A tyrosine on a loop of the minor tail protein, joined by two phenylalanines, gives this target site a distinctly aromatic corner. The binder set against it is a 72-residue minibinder that meets it with two helices. All structures and outcomes described here are computed predictions, and none has been measured.

Target sequence: MAMIFAKPRLMRWNGNAITDHNRGDLGIDVERIEKKQRMADGTMRKYIVADKRTFSVTWNNLPHSAAFTVDGFWGANEIENFYNSNPGGVTLELTYGSGEVDTFTVMFSDFNANLTKRGAYDFWEITVAMEQV

Starting binder: SEEEEEEEVKKEYKKSLRRARKRYREGMKEVKEAGGSDEAFEEVKDFYLLLLKEARERAKRLLKDAREEYNQ

Predicted structure:
């Protein structure tokens, strides 16, 4: 399944708004989970168990906190703290310019933070991956 | 509509400019109260200019996205 890229105006985790300051497009990949069974009469049956999404996104040169982001929403520190505090299911809400809202239950599958500038104001590269549960 | 979405982006851009100016005033006050150096004041100014640049780039991106959304 080819990855598509979404451009939500607003992303939220458990209702908490995350900045789009230097946020790249949201990569969405759909995995179709299928099951094949050999029936007692010898026939093969195939059915779709689920279509599941994985999400990935990177922020480049993200200020460390909400106090320094262009929209006042969560910066790098808040994102990392949320990741560390939420090993289970998380509600991902995507709001688009049209007003449409998509909601998913996800779990974090990867997190990477690299300091890109140290000084009076620290900046980070943050990459997050999530899997639909 | 495209017009409504673009107007919202412009309103958000103006809010970001106000936020950047507020951050600048607070930063300058904090440095002054700490007895800061010329370098510390320059860092506050440089960050302000960066926030202005990034607010403009964000607004440009959102306007481009809105136009593309309604042209499909």
């Amino acid at each position: 399944m080819a990855m598509i890229f979404a451009k939500p105006r607003l992303m939220r985790w458990n209702g908490n708004a995350i900045t789009d300051h230097n946020r790249g497009d949201l990569g969405i990949d759909v995995e179709r989970i299928e099951k094949k069974q050999r029936m007692a009469d010898g026939t093969m049956r195939k059915y779709i168990v689920a279509d599941k999404r994985t999400f990935s996104v990177t922020w480049n040169n993200l200020p460390h906190s909400a106090a320094f982001t262009v929209d006042g929403f969560w910066g790098a520190n808040e994102i990392e703290n949320f990741y560390n505090s939420n090993p289970g299911g998380v509600t991902l809400e995507l709001t688009y310019g049209s007003g449409e809202v998509d909601t998913f239950t996800v779990m974090f599958s990867d997190f990477n933070a690299n300091l890109t500038k140290r000084g009076a104001y620290d900046f980070w590269e943050i990459t997050v991956a999530m899997e639909q549960v | 509509s495209e017009e409504e979405e673009e107007e919202e982006v412009k309103k958000e851009y103006k809010k970001s400019l106000r936020r950047a100016r507020k951050r600048y005033r607070e930063g300058m006050k904090e440095v002054k109260e700490a007895g800061g150096s010329d370098e510390a004041f320059e860092e506050v100014k440089d960050f302000y200019l960066l926030l202005l640049k990034e607010a403009r780039e964000r607004a440009k991106r959102l306007l481009k996205d809105a136009r593309e959304e309604y042209n499909q």

At the outset, binder Phe47 lies against that corner, formed by target Phe68, Tyr121 and Phe123. Binder Ser16 and Arg19 meet the loop around target Val70, while binder Glu54 hydrogen-bonds to target His21 and Asn22. Salt bridges engage target Lys7, Arg9 and Asp20. Each variant mutates the best binder so far, the incumbent, and is compared with it.

## Variant 1

The S16N, E43K and A55K variant is predicted to bind far less tightly than the starting design. It has no reliable bound structure, so contacts cannot explain the loss. In the incumbent, binder Ser16 hydrogen-bonds to the backbone of target Val70, binder Ala55 grazes that valine, and binder Glu43 rests on target Ala120.

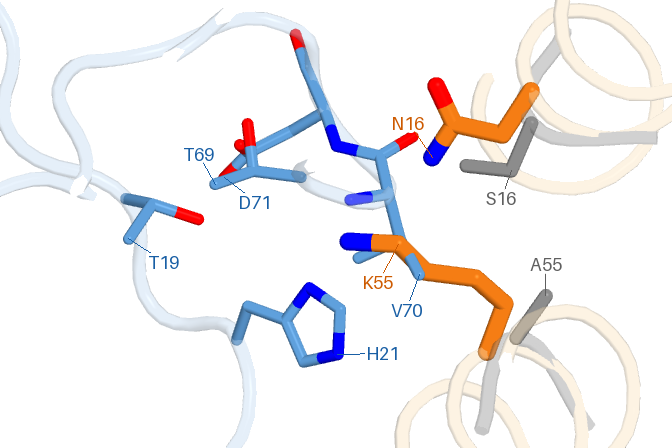
S16N and A55K overlaid on the incumbent's pose near target His21, Val70 and Asp71, with old side chains gray, new ones orange and target residues blue. Dashes in these pictures mark polar contacts in a single prediction; a bond that most other predictions lack is treated as absent in the text.

## Variant 2

Adding E5K and F47D should make binding weaker. Binder Asp47 trades aromatic packing for a salt bridge to target Lys117 and hydrogen bonds to the target backbone at Ala120 and Tyr121. These may be poor compensation for burying a ring, although binder Lys5 also loosens the contact with target Gly97.

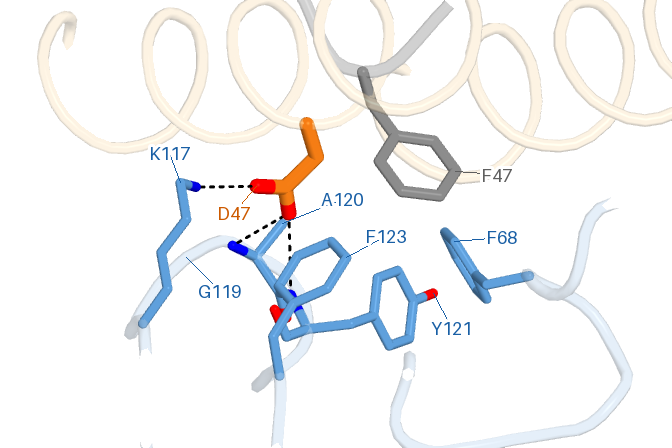
F47D among target Phe68, Lys117, Tyr121 and Phe123.

## Variant 3

With R23K and L62F, the binder is expected to associate about as readily as the incumbent, which is retained. Binder Lys23 leaves target Phe68 to hydrogen-bond with the backbone of target Ala67, and binder Phe62 settles against target Arg9. Gains and losses may simply balance.

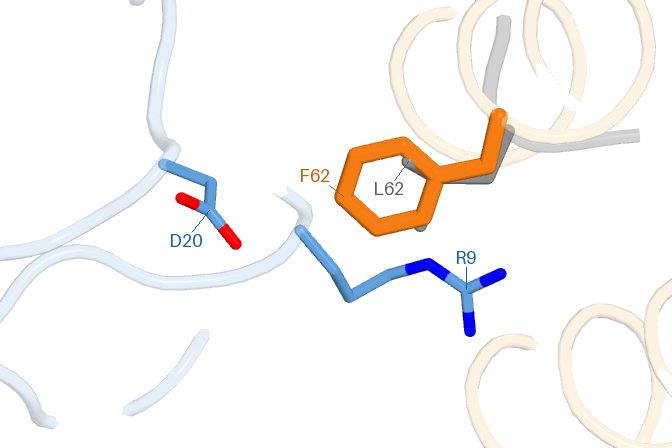
L62F beside target Arg9 and Asp20.

## Variant 4

The predicted effect of E12A, E43L, F47L and D65M is much weaker binding. No dependable pose emerges. The mutations remove the acidic partners of target Arg9 and Lys7 along with the ring of binder Phe47, and any of these losses could matter.

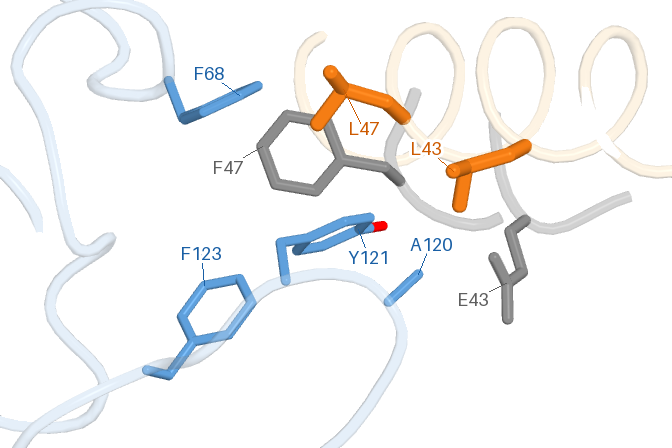
F47L and E43L near target Phe68, Ala120, Tyr121 and Phe123.

## Variant 5

For binding to the target, E12D, S16L, E54K and L62E are computed to be harmful. Binder Asp12, shorter than glutamate, loses the salt bridge to target Arg9. Binder Leu16 gives up the hydrogen bond to target Val70, and binder Lys54 the one to target His21, so the damage may be shared.

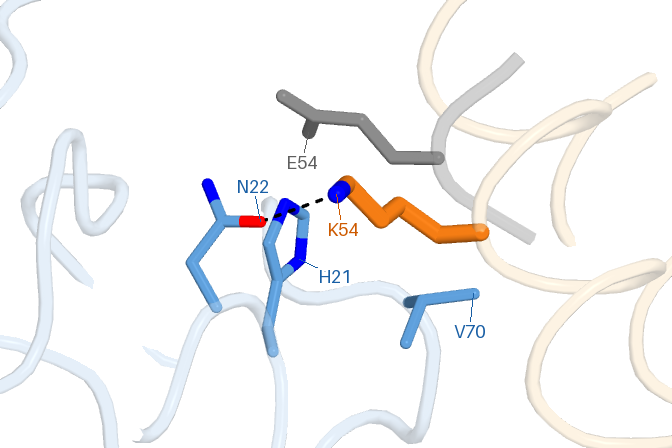
E54K beside target His21, Asn22 and Val70.

## Variant 6

Applied to this binder, R23K, F47Q and E54L are predicted to be severely detrimental. The variant cannot be placed on the target with confidence. Because R23K is tolerated in variant 3, suspicion falls on the lost ring at binder position 47 or the leucine at 54.

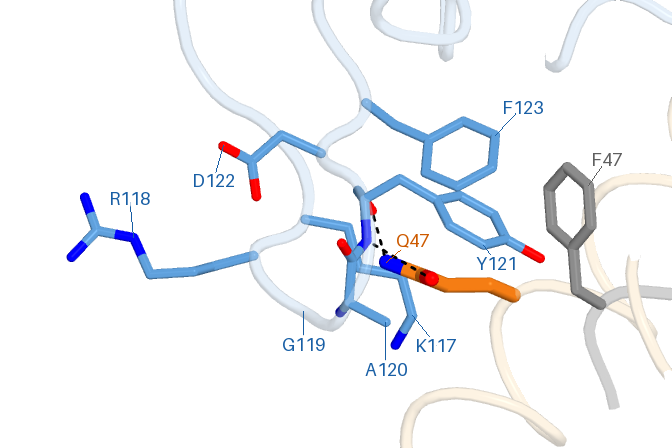
F47Q near target Lys117, Tyr121 and Phe123.

## Variant 7

The R23L and L62N variant is modelled as binding more tightly, and it becomes the incumbent. Binder Leu23 only brushes target Ala67 and Phe68, while binder Asn62 lies against target Arg9. Binder Arg19 gains hydrogen bonds to the target backbone at Ala66, Ala67 and Thr69, but these also appear in variant 5, so the contacts offer no clear explanation.

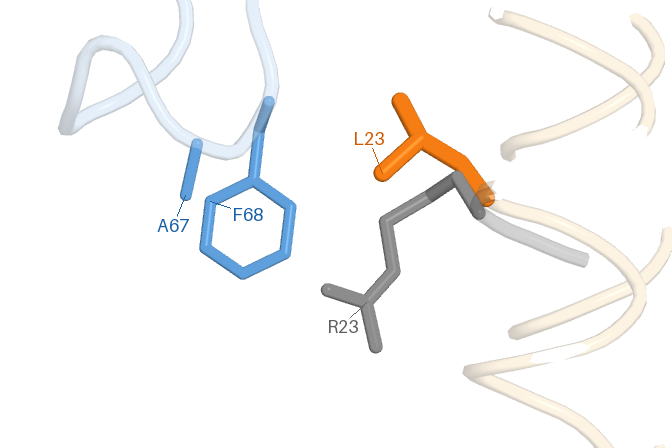
R23L beside target Ala67 and Phe68.

## Variant 8

Adding R19M, E54L and R61Q is expected to weaken binding greatly. Methionine cannot reproduce the hydrogen bonds of binder Arg19 and rests on target Val70 instead. Binder Leu54 loses the backbone hydrogen bond to target Asn22, and the salt bridge between binder Asp65 and target Lys7 disappears. These polar losses may add up.

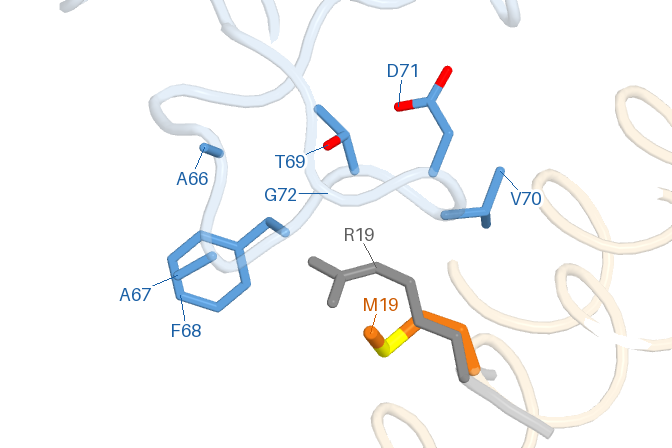
R19M along the target loop from Ala66 to Gly72.

## Variant 9

A binder carrying R19N, G27M and E54W is predicted to associate far less readily. Yet binder Trp54 spreads over target His21, Asn22, Asn61, Pro63 and Phe123, and binder Met27 reaches target Phe68 and Tyr121. Binder Phe47 meanwhile loses target Tyr121, which suggests that the added bulk displaces existing packing.

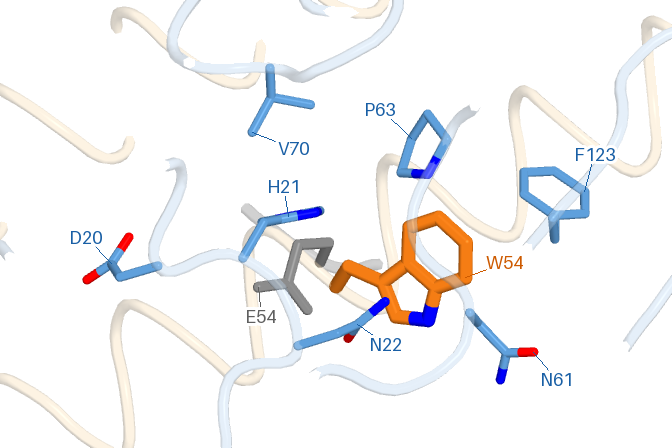
E54W among target His21, Asn22, Pro63 and Phe123.

## Variant 10

The expected effect of R58I and D65N is stronger binding, and both are carried forward. Binder Ile58 stays against target Asp20 without the arginine's salt bridges to target Asp20 and Asp71. Binder Asn65 likewise keeps target Lys7 without pairing charges. Those bridges perhaps repay little of the cost of stripping water from charged groups.

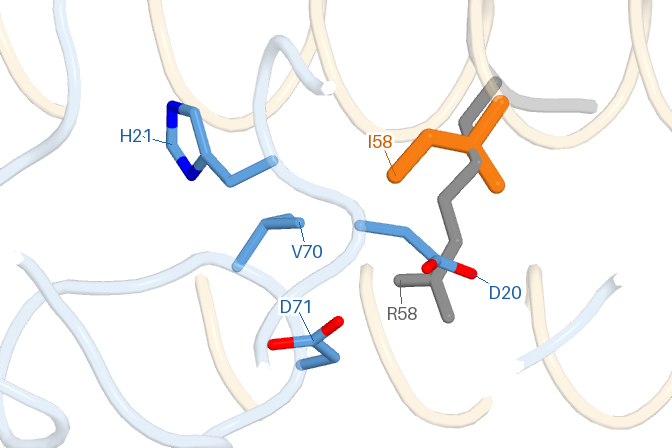
R58I near target Asp20, Val70 and Asp71.

## Variant 11

For binding to the target, R19L, A66V and Y70F are predicted to be beneficial, and they join the incumbent. Binder Val66 and Phe70 make new contacts with target Gly97 and Ser98, respectively. Binder Leu19 keeps target Asp71 but sheds the arginine's hydrogen bonds, while binder Ser16 regains its bond to target Val70. The extended packing plausibly contributes, though no mutation is tested alone.

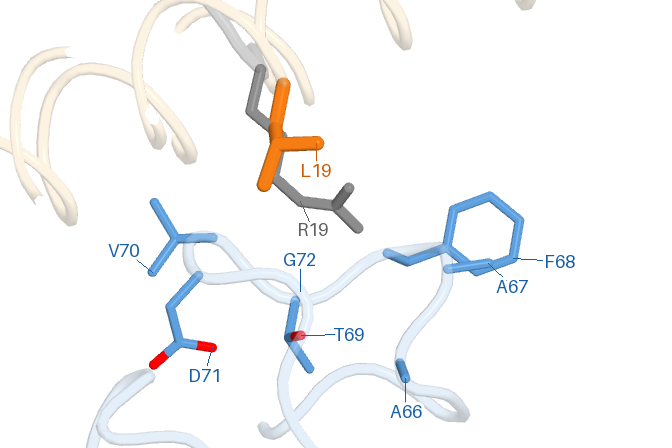
R19L along the target loop from Ala66 to Gly72.

## Variant 12

Applied together, L23W, V44W, F47I and N62Y are computed to be highly detrimental to binding. No trustworthy complex results. Large rings may crowd the interface just as the isoleucine removes the binder's established partner for target Phe68, Tyr121 and Phe123.

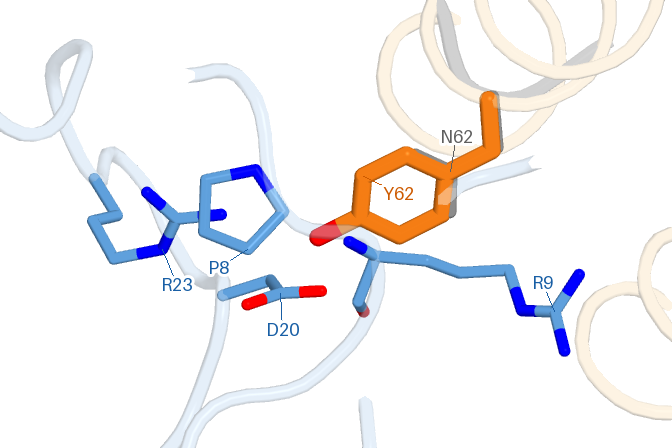
N62Y overlaid on the incumbent's pose near target Pro8, Arg9, Asp20 and Arg23.

## Variant 13

The E5V and K15Q variant is predicted to bind less tightly. In the incumbent, binder Glu5 forms a salt bridge with target Arg9, which valine cannot do, and binder Lys15 only skims the target. Binder Glu8 and Glu12 now pair with that arginine, apparently without making up the difference.

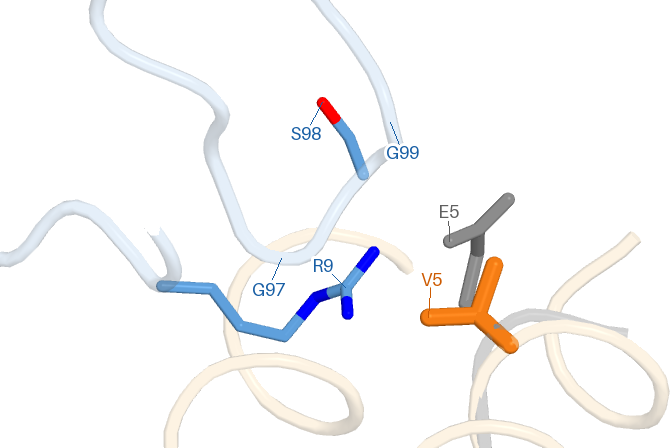
E5V near target Arg9, Gly97 and Ser98.

## Variant 14

Adding L19H and E69Q should lower the predicted affinity. Binder Gln69 preserves the backbone hydrogen bonds to target Gly97 and Ser98, and binder His19 leaves target Asp71 to bond with the target backbone at Ala67 and Thr69. The contacts give no obvious cause, though the lost charge or the lost leucine packing could be responsible.

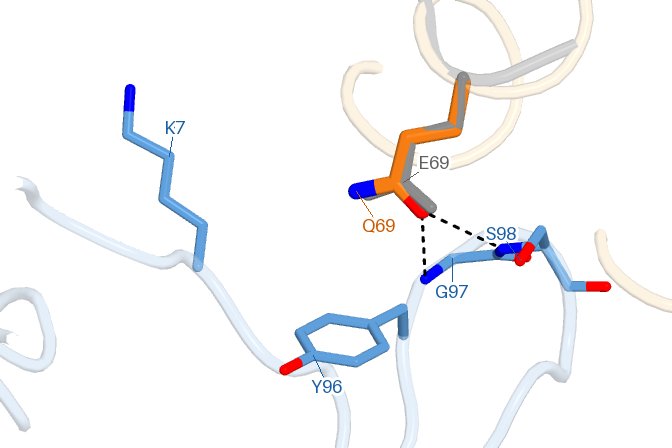
E69Q near target Lys7, Gly97 and Ser98.

## Variant 15

With E5W, S16K and I58T, the binder is expected to associate far less readily. Its placement is too uncertain for new contacts to be read. Tryptophan removes an acidic partner of target Arg9, lysine may be too long beside target Val70, and threonine offers target Asp20 less packing surface.

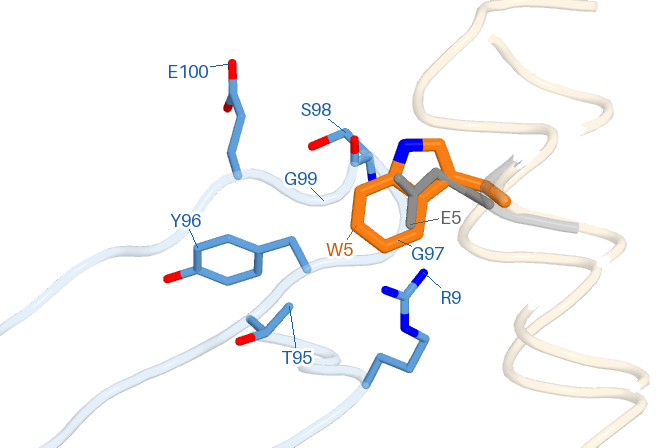
E5W overlaid on the incumbent's pose near target Arg9, Tyr96, Gly97 and Ser98.

## Variant 16

The modelled effect of K15E, N62L and N65E is much weaker binding. No convincing pose is found, and the cause is unclear. The binder's asparagines contact target Arg9 and Lys7 in the incumbent, but the starting design docks with leucine and an acid at those same positions.

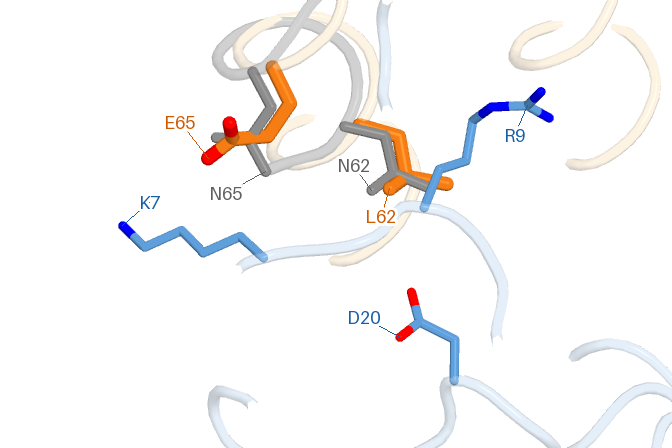
N62L and N65E near target Lys7, Arg9 and Asp20.

## Variant 17

For binding to the target, E2L, V9I, S16N and E54A are predicted to be beneficial, and all are kept. Binder Asn16 lies against target Val70 and Asp71, and binder Ala54 against target His21 and Val70, while binder Leu2 and Ile9 make little or no contact. A small side chain may suit position 54, where lysine, leucine and tryptophan all accompany losses. S16N also occurs in variant 1, which points to the lysines as the likelier trouble there.

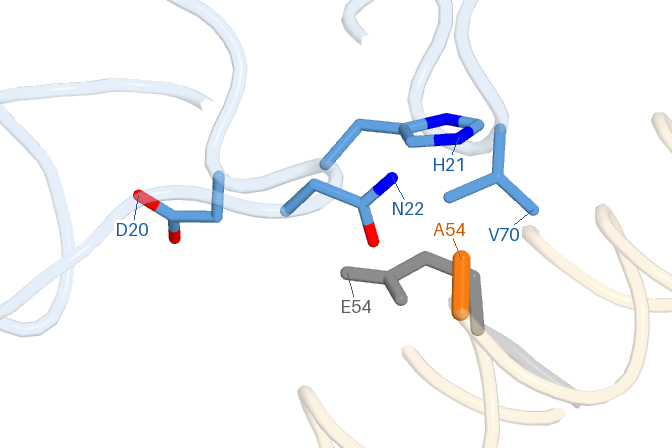
E54A beside target His21, Asn22 and Val70.

## What the target asks of a binder

Variant 17 is the best design overall, with predicted binding far stronger than at the start. It combines its own mutations with those of variants 7, 10 and 11.

Final binder: SLEEEEEEIKKEYKKNLRLARKLYREGMKEVKEAGGSDEAFEEVKDFYLLLLKAAREIAKRNLKNVREEFNQ

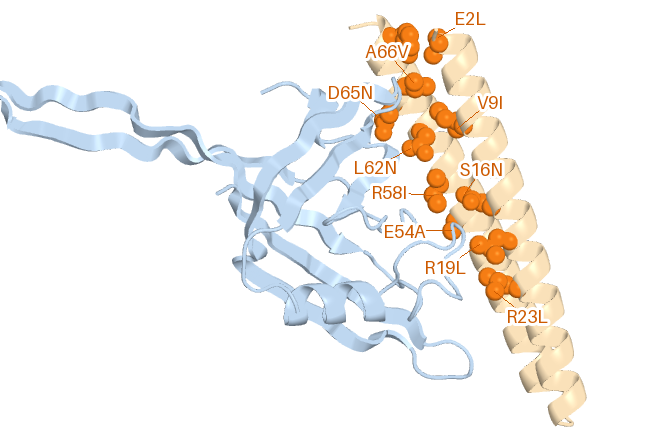
The whole final complex, with the target pale blue, the binder pale orange and side chains that differ from the start as orange spheres.

Because mutations always arrive in groups, preferences at single positions remain inferences. The predictions most consistently favor phenylalanine at binder position 47, against target Phe68, Tyr121 and Phe123, since every variant replacing it fares worse. Across the middle of the site they favor uncharged side chains of small to moderate size. Binder Asn16, Leu19, Leu51 and Ala54 together cover target Val70 and Asp71, binder Leu23 meets target Phe68, and binder Ile58 meets target Asp20.

Acids are favored at binder positions 5 and 12, opposite target Arg9. Binder Glu68 pairs with target Lys7, while a neutral asparagine serves at binder position 65. Target Gly97 and Ser98 are best matched by nonpolar packing from binder Val66 and Phe70, with hydrogen bonds from binder Glu69.

The predictions disfavor stripping the acids that face target Arg9, placing bulky or basic residues at binder position 54, and crowding the aromatic corner. They also give little reason to pursue hydrogen bonds or salt bridges for their own sake, as several improved variants give some up.